# Fitting an antibody to a galactitol transporter subunit

How do you cover a patch of exposed hydrophobic side chains and backbone when charged residues lie all around it? Burying nonpolar surface is generally favorable, but any polar group that loses its water needs a new partner. That is the problem at our site on PTS galactitol transporter subunit IIB, a bacterial protein.

Here is the target: MKQVLVACGAGIATSTVVNNAIEEIAKEHNIKVDIKQIKITEVGPYEDTADLLVTTAMTKKEYKFPVINARNFLTGIGIEETKQQILTELQK

And here is the starting antibody Fv: VH: QVQLVQSGAEVKKPGSSVKVSCKASGYTFSDSEVHWVRQAPGQGLEWMGEITPENGDTNYNQRFKGRVTITADESTSTAYMELSSLRSEDTAVYYCARFDFEKAVPLDIWGQGTLVTVSS VL: DIVMTQTPLSLSVTPGQPASISCRSSQSLLISFGLTYLHWYLQKPGQSPQLLIYEVSNRFSGVPDRFSGSGSGTDFTLKISRVEAEDVGVYYCMQASKSSSTFGQGTKLEIK

Folding the sequences together gives this model.
């Protein structure tokens, strides 16, 4: 089971949109996921356990897991590419 | 206080260029988009384009046919819109507006507008 | 470009009465995950535009609950349940579902 961190801005609606998108992708492909909605500053404690970070926040820190920029869920442009990136990481 | 403050009104001749500035304060400029929207006298709103200051990515309205250039300076938290080959039809109020990725609401803060008058 | 068509272009409303503004897009605005980036703005006389409703039906902070948005696909509606004098101005819908955003022509609301 993959642990996915969702770290978006202070807007609760943003994290909910991204969280729901990950759940929908996982359901469509029969993948079990554990999703943690956190602040970008709270990623550190999860560095040894998380498999993926999906974030709309700006970060230059390198993590032990892939980071996917999810700003496309805010603007609408390029959502399908971001969906495919998430799916690829969930299937590894 | 979150605000966008634009440069002052300009009078330009046809064929010249104008560069309007938009200085952001009270939020993380780099973690946003800046959009430019114009309004000719008595007319509606027309989207011109946007920039993401963090990476410099832009999107432009094709109706301007490459006459618009949008840039940003992260160190001064300032976005710029330059419109070249000005015509009288470019007389308008030019607005900047933000999309703050943290708040995730579209164009929630607008600048005060900059009147650009193009006349002979 | 997606064309956004508003109707009516002008309306005059007695205070306390409802108003309804339609916005139609030339293409469906529905994208993946049930998302639709259709927004409503009000420009009061002499002011910059202000956000009212985002993503079809979400009221922006501070917007009175007499404002509501609805619709899907190509057809969208802004409703004001009880028009007040402060609601005077021009209402614009905007789509942001493609690489180029577009506004409707605007609907001028006046008090009769």
């Amino acid at each position: 089971m993959k642990q996915v961190l969702v770290a978006c801005g202070a807007g609760i609606a943003t994290s909910t949109v991204v969280n729901n998108a990950i759940e929908e992708i996982a359901k469509e492909h029969n993948i079990k996921v554990d999703i943690k909605q956190i602040k970008i500053t709270e990623v550190g404690p999860y560095e040894d356990t998380a498999d993926l970070l999906v974030t709309t926040a700006m970060t230059k820190k390198e993590y032990k897991f892939p980071v996917i920029n999810a700003r496309n869920f805010l603007t609408g442009i390029g959502i399908e590419e971001t969906k495919q990136q998430i799916l690829t990481e969930l299937q590894k | 206080q979150v605000q966008l403050v634009q440069s002052g009104a300009e009078v330009k001749k046809p064929g010249s260029s104008v560069k309007v500035s938009c200085k952001a304060s009270g939020y993380t400029f780099s973690d946003s988009e800046v959009h430019w929207v114009r309004q000719a006298p008595g007319q509606g709103l027309e989207w011109m384009g946007e920039i993401t200051p963090e990476n410099g990515d832009t999107n432009y309205n094709q109706r301007f046919k490459g006459r618009v250039t949008i840039t940003a300076d992260e160190s001064t938290s300032t976005a710029y819109m330059e419109l070249s080959s000005l015509r009288s039809e470019d007389t308008a109020v030019y607005y900047c507006a933000r999309f703050d990725f943290e708040k995730a609401v579209p164009l929630d803060i607008w600048g005060q507008g900059t009147l650009v008058t193009v006349s002979s | 470009d997606i064309v956004m068509t508003q109707t009516p272009l002008s309306l005059s409303v007695t205070p306390g009465q409802p108003a309804s503004i339609s916005c139609r897009s030339s293409q469906s605005l529905l994208i993946s995950f049930g998302l639709t980036y259709l927004h409503w703005y009000l420009q009061k006389p002499g002011q910059s535009p202000q956000l009212l409703i985002y993503e079809v039906s979400n009221r922006f902070s501070g917007v009175p609950d007499r404002f509501s948005g609805s619709g899907s696909g190509t057809d969208f509606t802004l409703k004001i349940s009880r028009v007040e004098a402060e609601d005077v101005g021009v209402y614009y819908c905007m789509q942001a579902s493609k690489s180029s955003s577009t506004f409707g022509q605007g609907t001028k609301l006046e008090i009769k």

Every structure and every effect on binding here comes from computation, not experiment. Numbering is sequential along each chain, and antibody residues are labelled heavy or light. We compare each candidate with the reference, the best design so far.

## F to E at heavy position 101, S to Y at light position 99

Carrying these changes, the antibody is predicted to be a far weaker binder than the reference. Heavy F101 rests against target R71 and L74, while light S99 only grazes target I77. The candidate cannot be placed reliably. Losing the ring is a plausible cause, but the two changes are confounded.

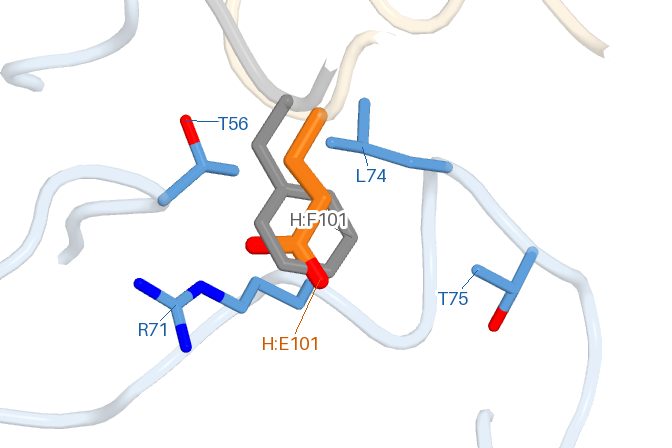
F to E at heavy position 101 on the reference pose, with the old side chain gray, the new orange, and target T56, R71, L74 and T75 blue. These views use one predicted model apiece and draw its polar contacts as dashes; a bond that most other predictions lack is treated as absent in the text.

## S to R at light position 32

We evaluate arginine here, and it is predicted to bind more weakly. The serine, in CDR-L1, hydrogen-bonds to target E80. Arginine might seem a natural partner for that acid, but we have no dependable pose to show what it does.

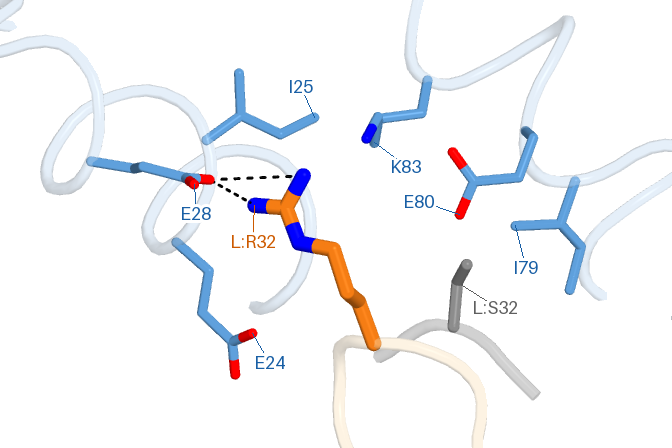
S to R at light position 32, with target E24, E28, E80 and K83.

## T to D at heavy position 52, F to G at light position 33

This pair gives a tighter predicted binder and becomes the reference. Heavy T52, in CDR-H2, hardly reaches target R71, whereas aspartate forms a salt bridge with it and hydrogen-bonds to target N69. Light F33 lies against a broad patch including target I25, F73 and I79; glycine merely brushes target V17 and N20.

The pose also shifts. Heavy W47 and N59 settle onto target I77, and heavy S30 trades packing on target M58 for a backbone hydrogen bond to target R71. Heavy A104 and light I31 lose their packing. The new charge pair looks helpful, though this comparison cannot apportion credit.

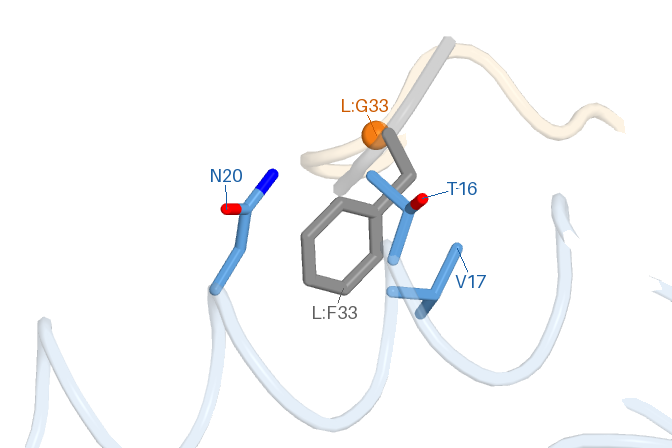
F to G at light position 33, the old binder overlaid on the new pose, with target T16, V17 and N20.

## D to E at heavy position 31

When we model this change, the complex is about as stable as before. Aspartate only skims target R71, and the longer glutamate finds no lasting contact, so little seems to be at stake. We keep aspartate.

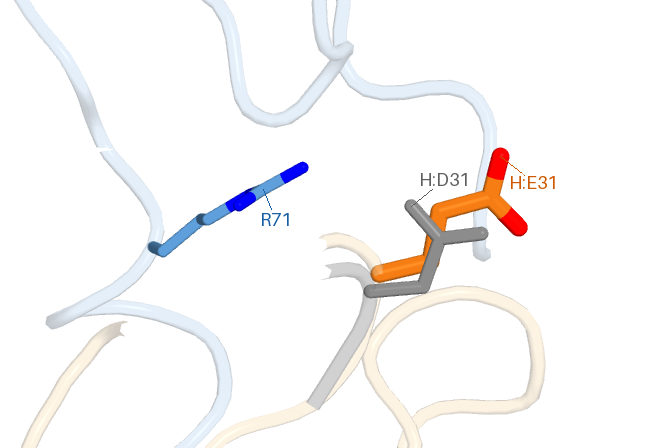
D to E at heavy position 31, with target R71.

## S to R at light position 32, with light G33

This candidate is predicted to bind more avidly than the reference, and we carry it forward. In the shifted pose, the serine hydrogen-bonds to target E24. Arginine packs against that residue and forms salt bridges with both target E24 and E28. The same change fares poorly in the starting design, so its value apparently depends on the pose and neighboring residues.

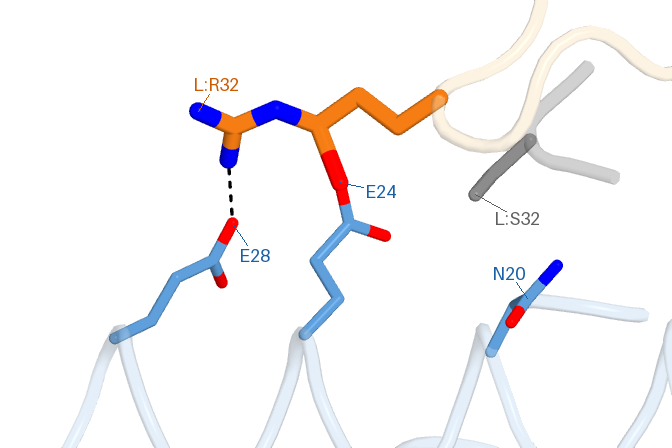
S to R at light position 32, with target N20, E24 and E28.

## F to T at heavy position 99

With threonine here, predicted engagement of the target wanes sharply. The CDR-H3 phenylalanine covers target L74 and T75. No trustworthy pose emerges for the candidate, but a small polar side chain presumably cannot fill the ring's space.

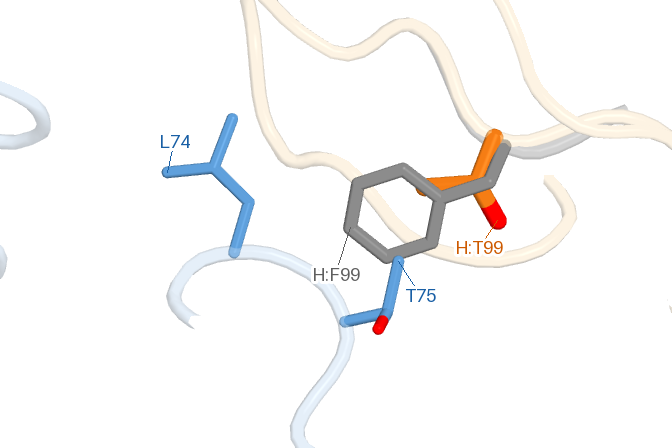
F to T at heavy position 99 on the reference pose, with target L74 and T75.

## A to N at light position 96

Carrying asparagine, the antibody is expected to be a much weaker binder. The alanine, in CDR-L3, sits against target I77. A larger, polar amide may fit badly there, although the candidate's placement is too uncertain to tell.

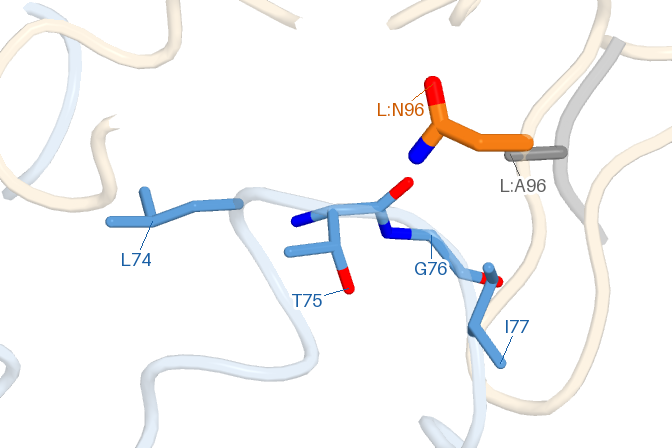
A to N at light position 96 on the reference pose, with target L74 through I77.

## D to T at heavy position 52, K to S at light position 98

Evaluated together, these changes are expected to weaken binding. Threonine gives up the bonds to target N69 and R71, and light S98 lacks the lysine's backbone hydrogen bond with target G78. Other contacts rearrange: heavy E54 picks up a salt bridge to target R71, for instance, while heavy N59 leaves target I77. Either change could contribute to the loss.

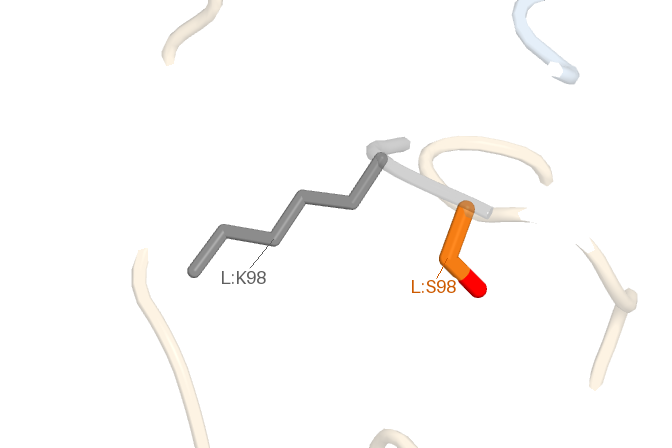
K to S at light position 98, with no target residue near enough to draw.

## S to L at light position 100

Here it is leucine under evaluation, and the result is a looser predicted binder. Both side chains make only glancing contact with target I77, so the contacts do not explain the loss.

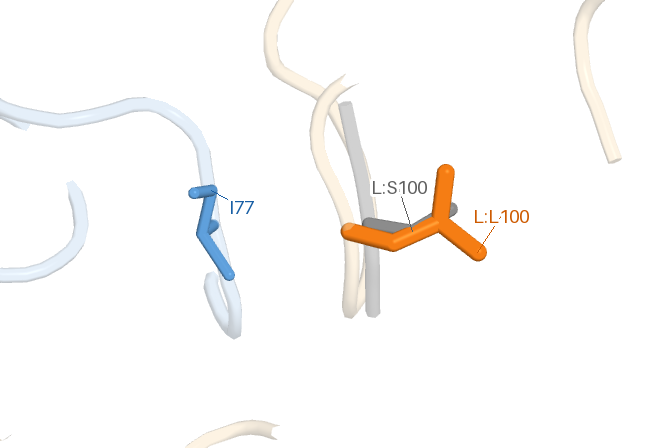
S to L at light position 100, with target I77.

## E to I at heavy position 54

When we model isoleucine, the complex is stabilized, and this becomes the reference. Both residues lean on target M58, but isoleucine adds a backbone hydrogen bond to target K60. A nonpolar side chain plausibly suits methionine better than a carboxylate does.

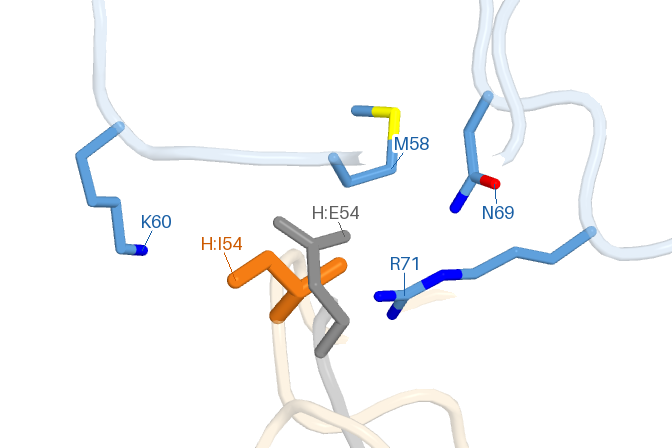
E to I at heavy position 54, with target M58, K60, N69 and R71.

## D to H at heavy position 52

The histidine candidate is expected to bind far less avidly. It yields no reliable structure, but histidine is bulkier and lacks the negative charge, so it presumably cannot reproduce aspartate's pairing with target R71 and N69.

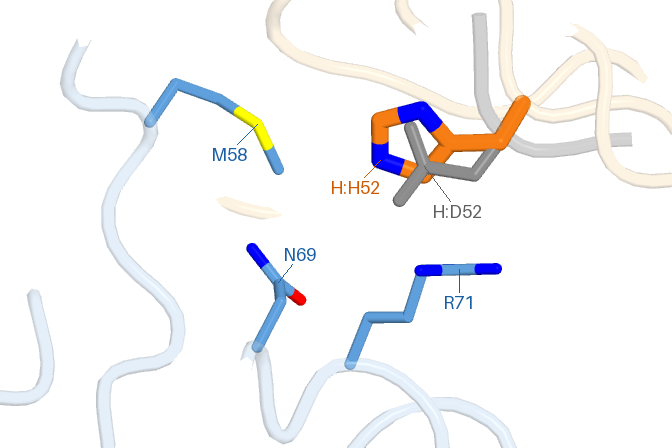
D to H at heavy position 52, with target M58, N69 and R71.

## L to Y at light position 35

With tyrosine, computed engagement wanes. Leucine only brushes target A13 and V17, and tyrosine packs against both. However, light Y37 loses its hold on target L74, so the local gain may cost a more valuable contact.

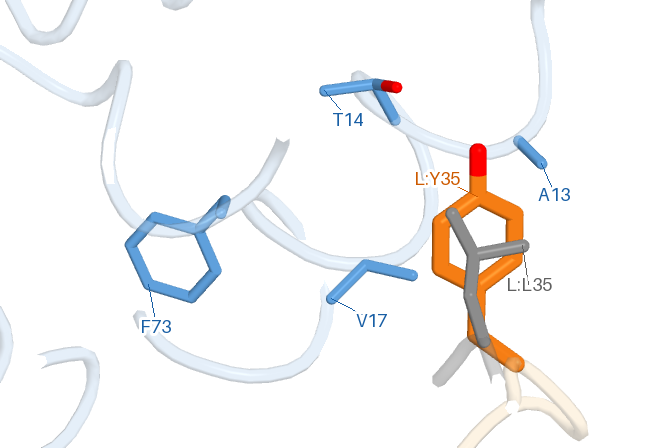
L to Y at light position 35, with target A13, T14, V17 and F73.

## D to I at heavy position 52, F to E at heavy position 101

Carrying both, the antibody is predicted to be a far weaker binder. We remove the acid that pairs with target R71 and the ring that covers target R71, L74 and T75. There is no credible pose, and we cannot separate the two effects.

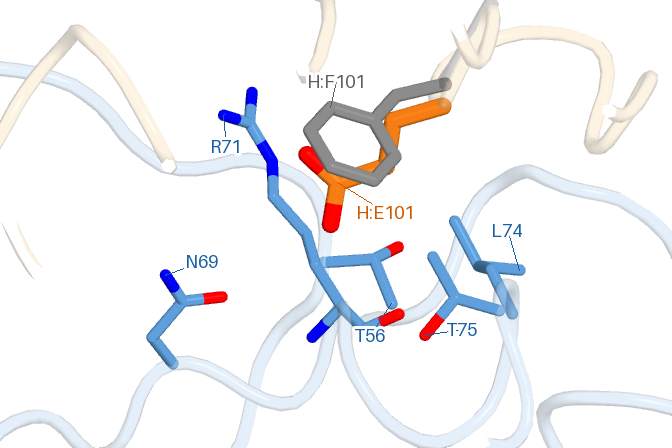
F to E at heavy position 101 on the reference pose, with target N69, R71, L74 and T75.

## F to D at heavy position 101

Evaluated alone, this change is predicted to weaken binding greatly. You might expect an acid to suit target R71, but phenylalanine packs against that arginine as well as target L74 and T75. Lacking a settled pose, we can only infer that charge does not replace that surface.

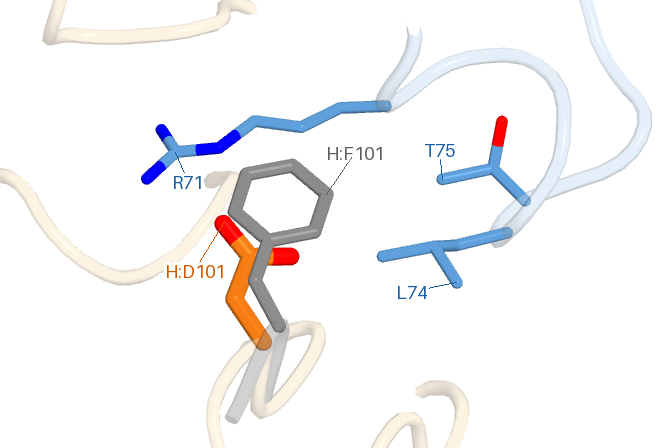
F to D at heavy position 101 on the reference pose, with target R71, L74 and T75.

## D to T at heavy position 52

Now it is threonine by itself, and the result is a far looser predicted binder. The candidate has no dependable pose, but the comparison isolates the aspartate, whose bonds to target N69 and R71 probably account for its value.

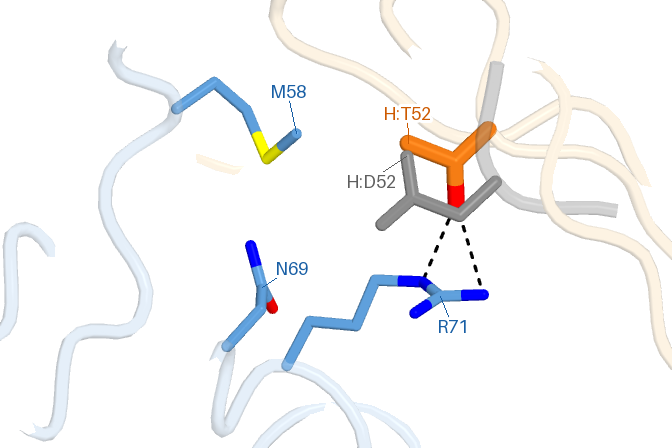
D to T at heavy position 52, with target M58, N69 and R71.

## S to A at light position 101

When we model alanine, the complex is stabilized, and we adopt the change. Both residues scarcely touch target I77. Removing a hydroxyl near a hydrophobic side chain might help, but the contacts show no cause.

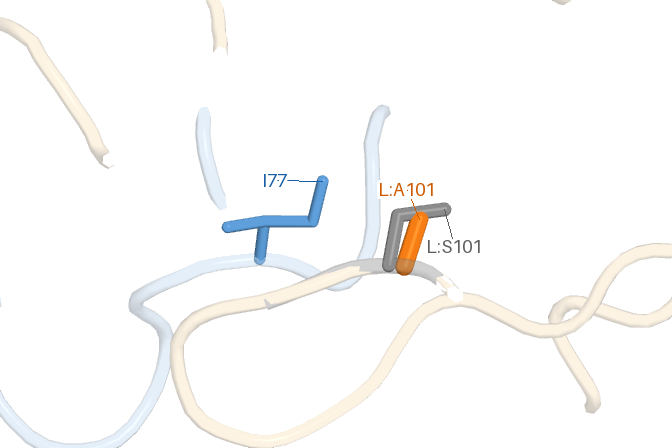
S to A at light position 101, with target I77.

## D to T at heavy position 52, with light A101

This candidate is predicted to bind far less avidly than the reference. Threonine packs against target R71 and hydrogen-bonds to it, but the salt bridge and the bond to target N69 disappear. Heavy S30 also loses its backbone bond to target R71, while light R32 gains packing on target E24. A neutral hydrogen bond seems a poor substitute for the charged network.

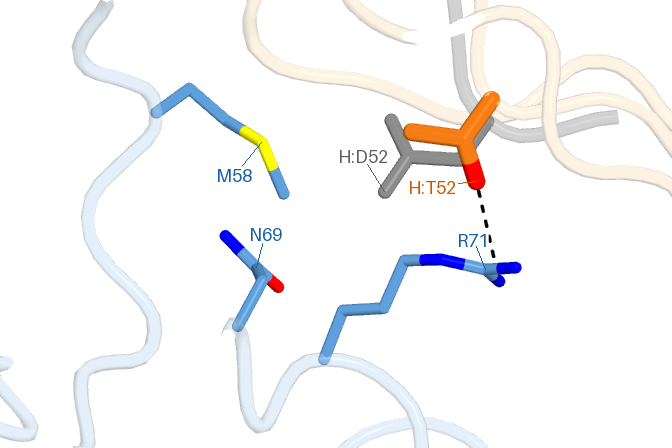
D to T at heavy position 52, with target M58, N69 and R71.

## The resulting design

The best design carries D52 and I54 in the heavy chain and R32, G33 and A101 in the light chain. It is predicted to bind far better than the start, with a confidently modelled interface.

Here is its sequence: VH: QVQLVQSGAEVKKPGSSVKVSCKASGYTFSDSEVHWVRQAPGQGLEWMGEIDPINGDTNYNQRFKGRVTITADESTSTAYMELSSLRSEDTAVYYCARFDFEKAVPLDIWGQGTLVTVSS VL: DIVMTQTPLSLSVTPGQPASISCRSSQSLLIRGGLTYLHWYLQKPGQSPQLLIYEVSNRFSGVPDRFSGSGSGTDFTLKISRVEAEDVGVYYCMQASKSSATFGQGTKLEIK

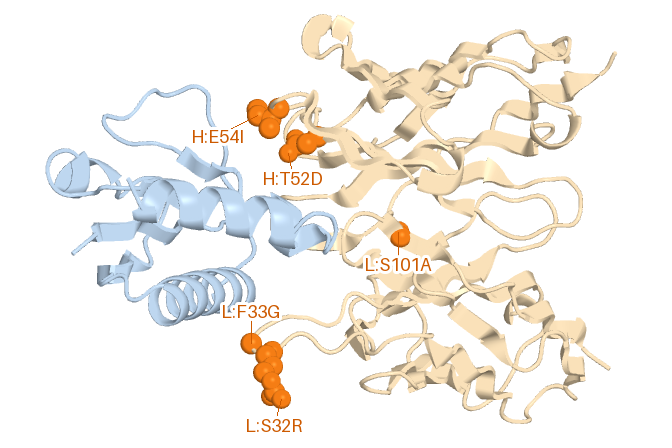
The whole complex, with the target pale blue, the antibody pale orange, and side chains that differ from the start as orange spheres.

So what does this target want? The predictions favor aromatic cover for target L74 and T75, supplied by heavy F99, heavy F101 and light Y37, which also hydrogen-bonds to the backbone of target F73. Around target I77 they favor a small light A96, alongside heavy W47 and N59, with light K98 bonding backbone to backbone with target G78.

They also favor aspartate at heavy 52 for target N69 and R71, and nonpolar isoleucine at heavy 54 against target M58. Arginine at light 32 helps in the shifted pose, although its salt bridges are not among the final model's contacts. Alanine at light 101 is preferred for unclear reasons, and light G33 is never tested alone.

Finally, the predictions argue against replacing either of those heavy-chain rings with a polar or acidic residue, giving up the charge at heavy 52, or adding bulk at light 35, 96 or 100.